User: The target is a PF13151 family protein from Prevotella, possibly just one domain of it: MKLYHGTSEEFEIPNIVMCKPMTDFGKGFYLSSEIKLAKEWKKFSPNHHVLIFDIVLSDINTCKLRIKRFNKADKEWAKFIYNNRRGKCKSNRYDLVIGPIADNGIEVLFQELEHGNKTNEEWENLAKKLSSRKFSSIQYCFKTDMALKLLKYETKS

The starting binder is this nanobody: QVQLVESGGGLVQPGGSLRLSCAASGFNFINYEMNWVRQPPGKGLEWVSAISGDGDYTYYADSVEGRFTIIRDNDKKMVYLQMTSLKTEDTAVYYCARVPPDMHGQYYGSILPEGQGTQVTVSS

Predicted complex (target, then binder):
Amino acid sequence: MKLYHGTSEEFEIPNIVMCKPMTDFGKGFYLSSEIKLAKEWKKFSPNHHVLIFDIVLSDINTCKLRIKRFNKADKEWAKFIYNNRRGKCKSNRYDLVIGPIADNGIEVLFQELEHGNKTNEEWENLAKKLSSRKFSSIQYCFKTDMALKLLKYETKS
Amino acid sequence: QVQLVESGGGLVQPGGSLRLSCAASGFNFINYEMNWVRQPPGKGLEWVSAISGDGDYTYYADSVEGRFTIIRDNDKKMVYLQMTSLKTEDTAVYYCARVPPDMHGQYYGSILPEGQGTQVTVSS
């Protein structure tokens, strides 16, 4: 299957050490299954392009990777994103994290949550609001060099 | 229209200090995490620091932690980077950047500068 990364930088091999922390799934190399989402990057830079990678899904099972998959945009997914973006995750336990992309306005929603009591209802409401995107989209966060070995650079667009 | 204007760079000796400023306009400033990124000579962009919209959470790259302090003033729509114990490897053009709201994969070292940046040169 093909995975896409929007960037203004030129590389074929990602450097995880240089990646920004405090992202949805924490520090790592992020890819989308939908090229349109990777192209959203161009609205912030005229020099953007999309890196295209290939991955063989059966190889994931043979590499003994520590994989976290969120099948739904539920409260556990919302808590994970909040904790990563607020720097509350103390160590990296995963090689690859897969799940829904969080919606626009994340900082506003986090401030609202922080002014409340962080009840189960408030977490469920956060998950609902973060998941209210027009497009169904999955992001893949490759967090270790072992996970990056699953990716084959194909081309750029 | 969105505008980010960096200033406060200059020439400084190793061990010296500088304070960078970033003036923001054209967007709802408190709704955005703000970042400092830098471009060393002949290299790509490198993430330096981030601060949450309300200022309660700050983050630093390992190479600058303990030496740099990120600060924001939401009333004045300003971001600052207080730099101390400067090293020659801190030489770069420094940019402030806001986290794009629709970012998918954008956080992999690809935070986009929107201003012209400010040059910091650390040389004896």

Where does it sit?

Reply: All structures and binding effects here are computed, not measured. Numbering is sequential along each chain, without an antibody scheme.

The site spans helices, loops and strands. The binder's Met103, Pro100 and Leu112 cover an aromatic patch formed by target Trp41 and Phe44. Binder Glu33 makes a salt bridge with target Lys20, while the backbones of binder Ile30 and Gly53 hydrogen-bond to target Gln111 and Glu107, respectively.

User: What's the likely effect of p.Asp54Ser with p.Tyr59Glu in the binder?

Reply: Likely a gain in binding, so both carry forward. Asp54 sits near target Glu107 and Glu114, and neutral serine plausibly relieves that repulsion. Glu59 gives up tyrosine's hydrogen bond to the target's Gly87 backbone, keeps contact with Met22 and adds Pro21. Either substitution could be responsible.

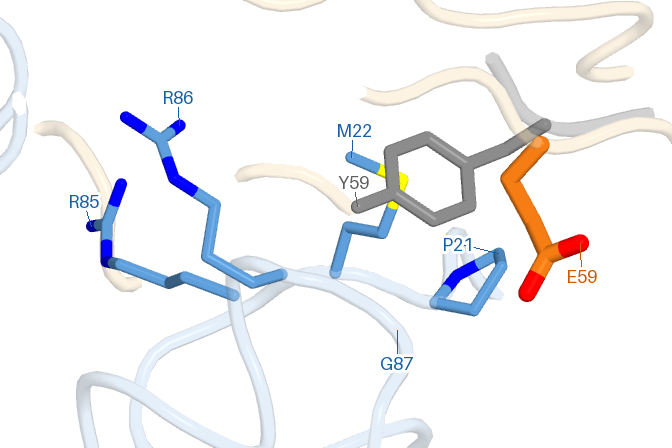
Binder p.Tyr59Glu, old side chain gray and new orange, with target Pro21, Met22 and Gly87 in blue. Throughout, dashed lines are the polar contacts of just the one model drawn; the text counts only contacts that most of the models share.

User: Briefly: p.Ser54Val plus p.Met103His, and binding?

Reply: Predicted to impair it greatly against the best design so far. Ser54 only grazes target Glu107 and Gln111, as Met103 now does target Leu37 and Glu40. The variant cannot be placed reliably, so contacts don't explain the loss.

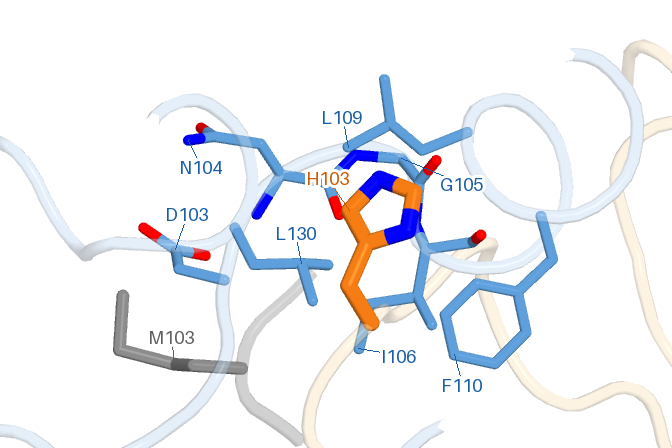
Binder p.Met103His, overlaid on the earlier pose, with target Asp103, Asn104 and Ile106.

User: I need a binder at least as good as the best design so far. Does the variant with p.Tyr57Glu, p.Asp102Glu and p.Met103Leu clear that bar?

Reply: No, it is predicted to fall far short. Tyr57 rests against target Arg86 and hydrogen-bonds to Glu114, which a glutamate might repel. With three substitutions and no dependable pose, that remains a guess.

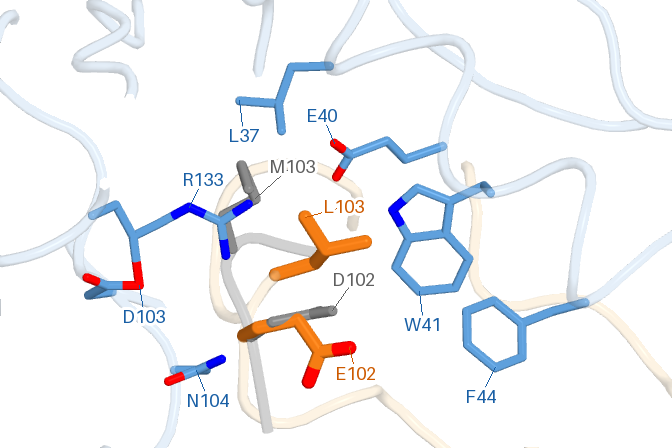
Binder p.Met103Leu and p.Asp102Glu, with target Leu37, Glu40 and Trp41.

User: How do p.Glu33Leu, p.Gly53Lys and p.Tyr57Ser together change affinity?

Reply: They are expected to lower it sharply. Leu33 trades the salt bridge with target Lys20 for contact with Met22. Lys53 loses the backbone bond to target Glu107, and Ser57 holds target Arg86 but not Glu114. The binder shifts, losing its Ile30 and Asn31 contacts too. New packing around target Met18 apparently cannot compensate.

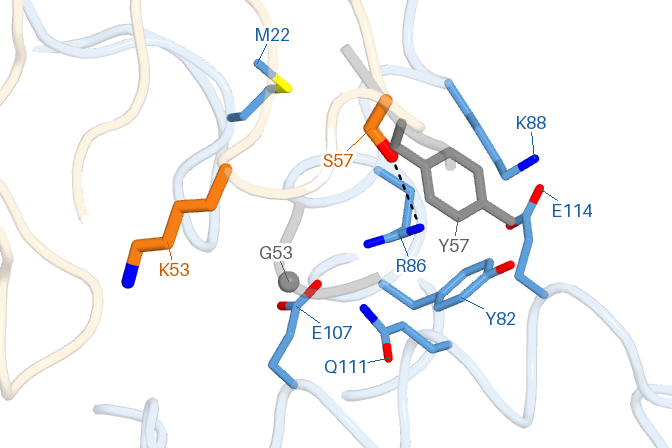
Binder p.Tyr57Ser and p.Gly53Lys, with target Arg86, Glu107 and Glu114.

User: Would p.Ile30Ser, p.Tyr57Met and p.Val99Asp be a gain or a loss?

Reply: A large predicted loss. Asp99 gains a salt bridge with target Lys20, but binder positions 30, 31 and 57 let go of target Gln111, Val108 and Glu114, respectively. That grip on a helical stretch may matter more than an extra charge pair.

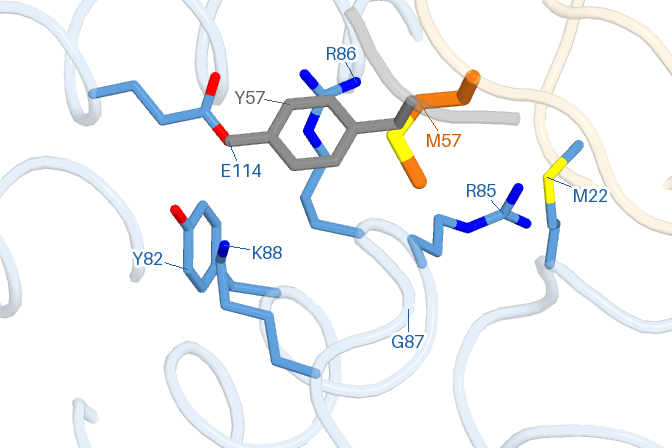
Binder p.Tyr57Met, with target Arg86, Lys88 and Glu114.

User: What's the likely effect of p.Glu33Asp alone?

Reply: Likely a large loss in binding, with no trustworthy pose. Aspartate keeps the charge but is one carbon shorter, suggesting that the salt bridge to target Lys20 needs glutamate's reach.

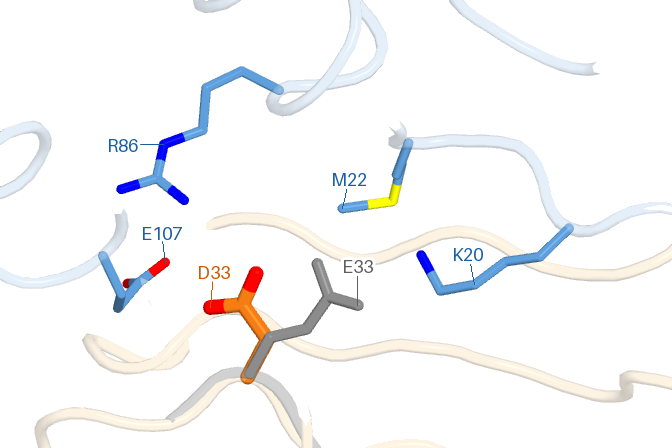
Binder p.Glu33Asp, overlaid on the earlier pose, with target Lys20 and Met22.

User: Briefly: p.Pro100Ala plus p.Met103Phe, and binding?

Reply: Predicted to impair it. Phe103 settles against target Trp41, but Ala100 lacks proline's contact with target Phe44, and binder Tyr107 leaves target Leu37. The lost packing may outweigh the gain.

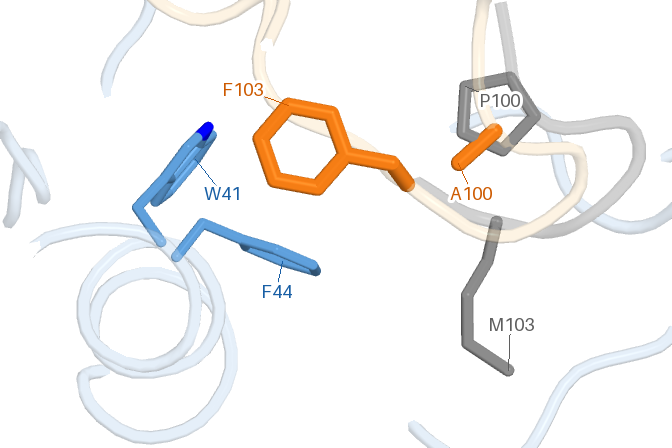
Binder p.Met103Phe and p.Pro100Ala, the earlier binder overlaid on the new pose, with target Trp41 and Phe44.

User: Does p.Asp102Pro at least match the best design so far?

Reply: No, its predicted binding falls short. Proline removes a like charge near target Glu40 but only brushes Asn104, and binder Tyr107 again leaves target Leu37. Its rigid ring may constrain the binder's loop unfavorably.

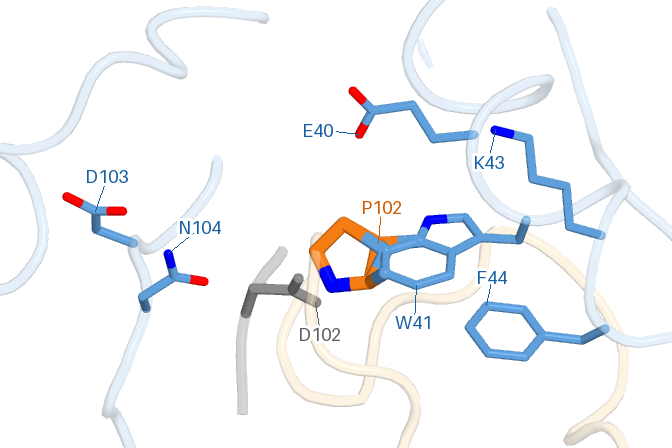
Binder p.Asp102Pro, with target Glu40, Lys43 and Asn104.

User: How does p.Asn31Phe change affinity?

Reply: It is expected to lower it. Asn31 lies against target Val108, whereas phenylalanine finds no stable partner, perhaps because it is too bulky there. Binder Asn35 and Val99 pick up target Lys20, apparently without making up the difference.

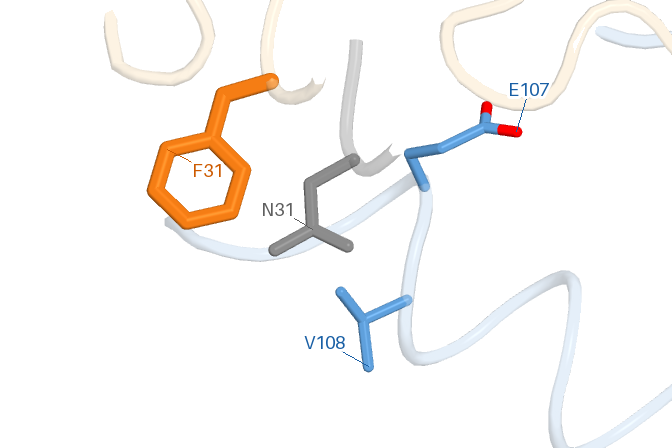
Binder p.Asn31Phe, with target Glu107 and Val108.

User: Would p.Gly53His with p.Ser54His be a gain or a loss?

Reply: A large predicted loss. Gly53's backbone bonds to target Glu107, and two rings may crowd that close approach, though there is no reliable pose to confirm it.

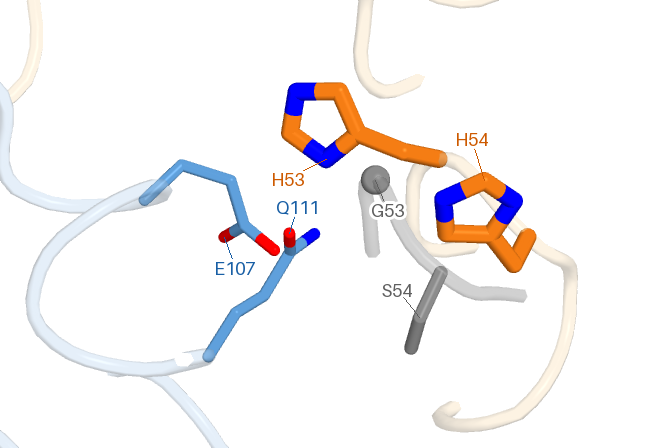
Binder p.Gly53His and p.Ser54His, with target Glu107 and Gln111.

User: What's the likely effect of p.Leu112Pro?

Reply: A predicted gain in binding, making this the best design so far. Before the substitution, Leu112 touches target Trp41 and Ser45; proline meets both Trp41 and Phe44. Its compact ring plausibly suits those aromatic faces. The pose also shifts, bringing binder Tyr57, His104 and Tyr107 against target Lys88, Ile101 and Lys20, respectively, so some benefit may be indirect.

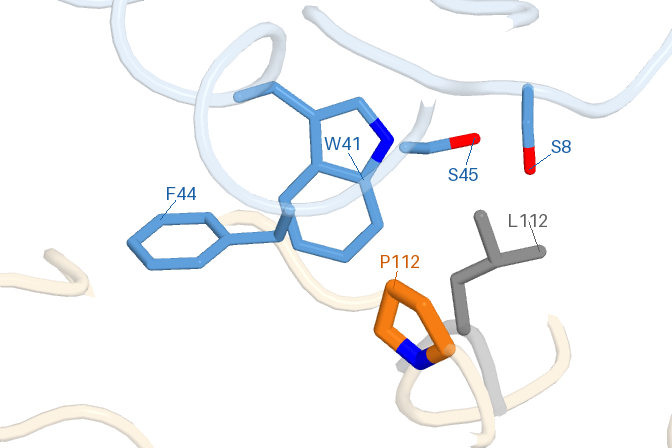
Binder p.Leu112Pro, with target Trp41, Phe44 and Ser45.

User: Briefly: p.Glu59Tyr, p.Asp102Ser and p.Met103Leu, and binding?

Reply: Predicted to impair it. Tyr59 exchanges target Pro21 for Arg86. Ser102 escapes repulsion from target Glu40 but forfeits a salt bridge with Lys43. Leu103 keeps methionine's current contacts with target Trp41 and Phe44, while binder Tyr57 and Tyr107 lose their newly gained ones. No single cause stands out.

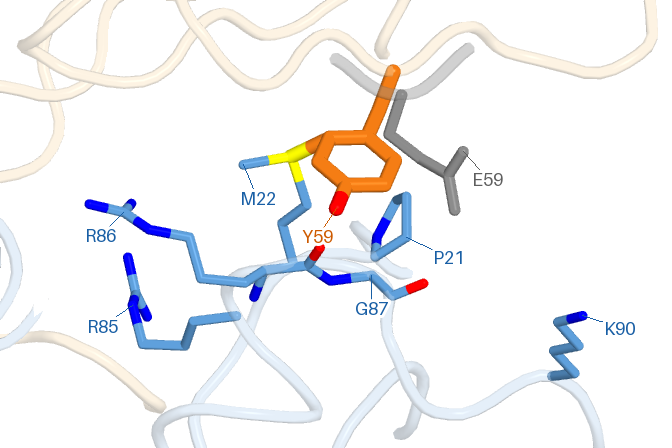
Binder p.Glu59Tyr, with target Pro21, Met22 and Arg86.

User: Is a variant with p.Ile30Thr, p.Glu59Tyr and p.Met103Pro at least as good as the best design so far?

Reply: No, it is predicted to fall short. Thr30 keeps the backbone bond to target Gln111, and Tyr59 adds hydrogen bonds to the target backbone at Arg85 and Arg86. However, Pro103 abandons target Trp41 and Phe44 for Ile106, which may cost more than those bonds provide.

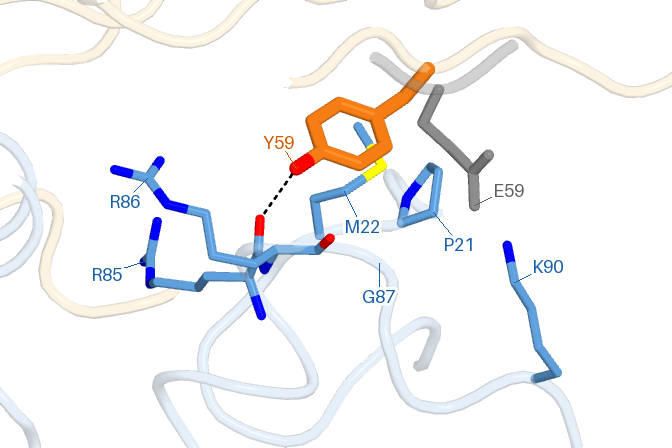
Binder p.Glu59Tyr, with target Met22, Arg85 and Arg86.

User: How do p.Thr58Asn, p.Asp102Gly and p.Ser110Glu change affinity?

Reply: They are expected to raise it, and all three carry forward. Where Ser110 has no stable contact, glutamate reaches far enough to hydrogen-bond with target Thr7 and Ser8, despite the nearby negative charge of target Glu9. Gly102 sheds both the repulsion from target Glu40 and the bridge to Lys43. Position 58 skims target Met22 either way. The new bonds are a plausible cause, but no variant isolates them.

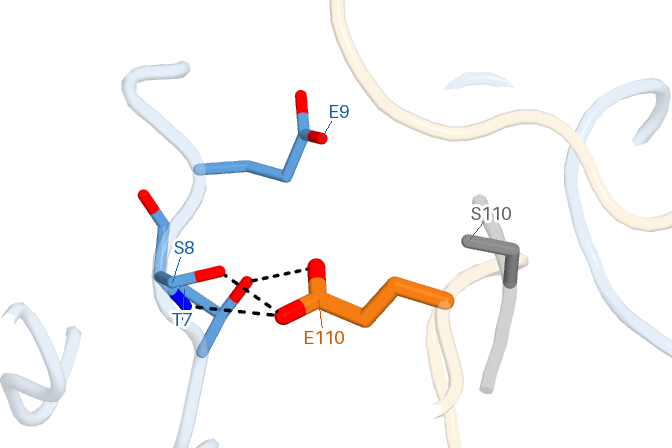
Binder p.Ser110Glu, with target Thr7, Ser8 and Glu9.

User: Would p.Ile30Thr, p.Gly102Ser and p.Met103Leu be a gain or a loss?

Reply: A predicted loss. Thr30 preserves its backbone bond, and Ser102 adds hydrogen bonds to target Asp24 and Ala102. But the pose shifts: Leu103 moves from the aromatic patch toward target Tyr30, Leu37 and Ile101, and Glu110 loses its bond to the target's Ser8 backbone while gaining other contacts. Leaving the patch may again be costly.

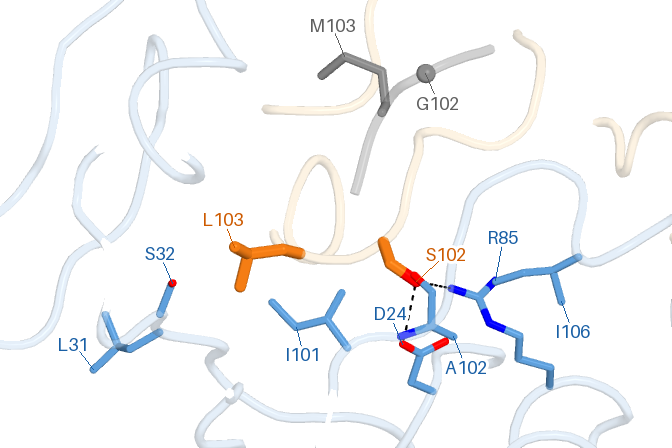
Binder p.Met103Leu and p.Gly102Ser, the earlier binder overlaid on the new pose, with target Asp24, Ile101 and Ala102.

User: Which design comes out best overall?

Reply: The one carrying p.Asp54Ser, p.Thr58Asn, p.Tyr59Glu, p.Asp102Gly, p.Ser110Glu and p.Leu112Pro. It is predicted to bind far better than the start, with a confidently modelled interface.

Its sequence is: QVQLVESGGGLVQPGGSLRLSCAASGFNFINYEMNWVRQPPGKGLEWVSAISGSGDYNEYADSVEGRFTIIRDNDKKMVYLQMTSLKTEDTAVYYCARVPPGMHGQYYGEIPPEGQGTQVTVSS

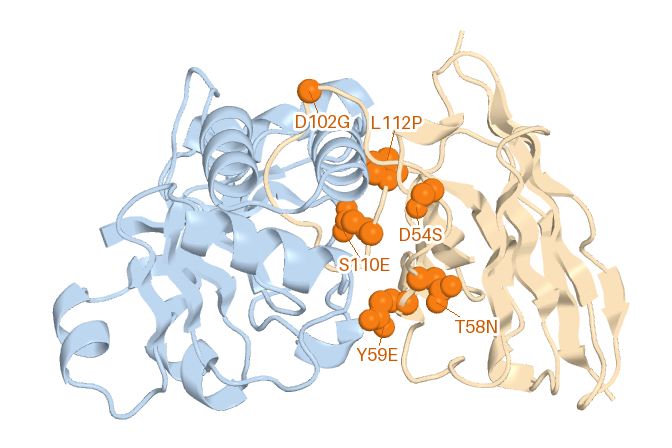
The final complex, target pale blue and binder pale orange, with side chains that differ from the start as orange spheres.

User: What does this target want from a binder?

Reply: The predictions favor glutamate at binder position 33, long enough to pair with target Lys20. They favor nonpolar cover for target Trp41 and Phe44 from binder Pro100, Met103 and Pro112, with the clearest evidence for Pro112. Along the target's Glu107 to Gln111 stretch, they favor backbone bonds from binder Ile30 and Gly53 and a modestly sized Asn31. Binder Tyr57 is retained against target Arg86.

Small, neutral binder residues at 54 and 102 and glutamates at 59 and 110 also appear favorable, though only as parts of combined substitutions.

The predictions argue against shortening binder position 33, adding bulk at 31 or 53–54, or placing proline at 102. Every variant replacing Tyr57 or Met103 also fares worse, always alongside other substitutions. New contacts seldom appear to pay when they displace these established ones.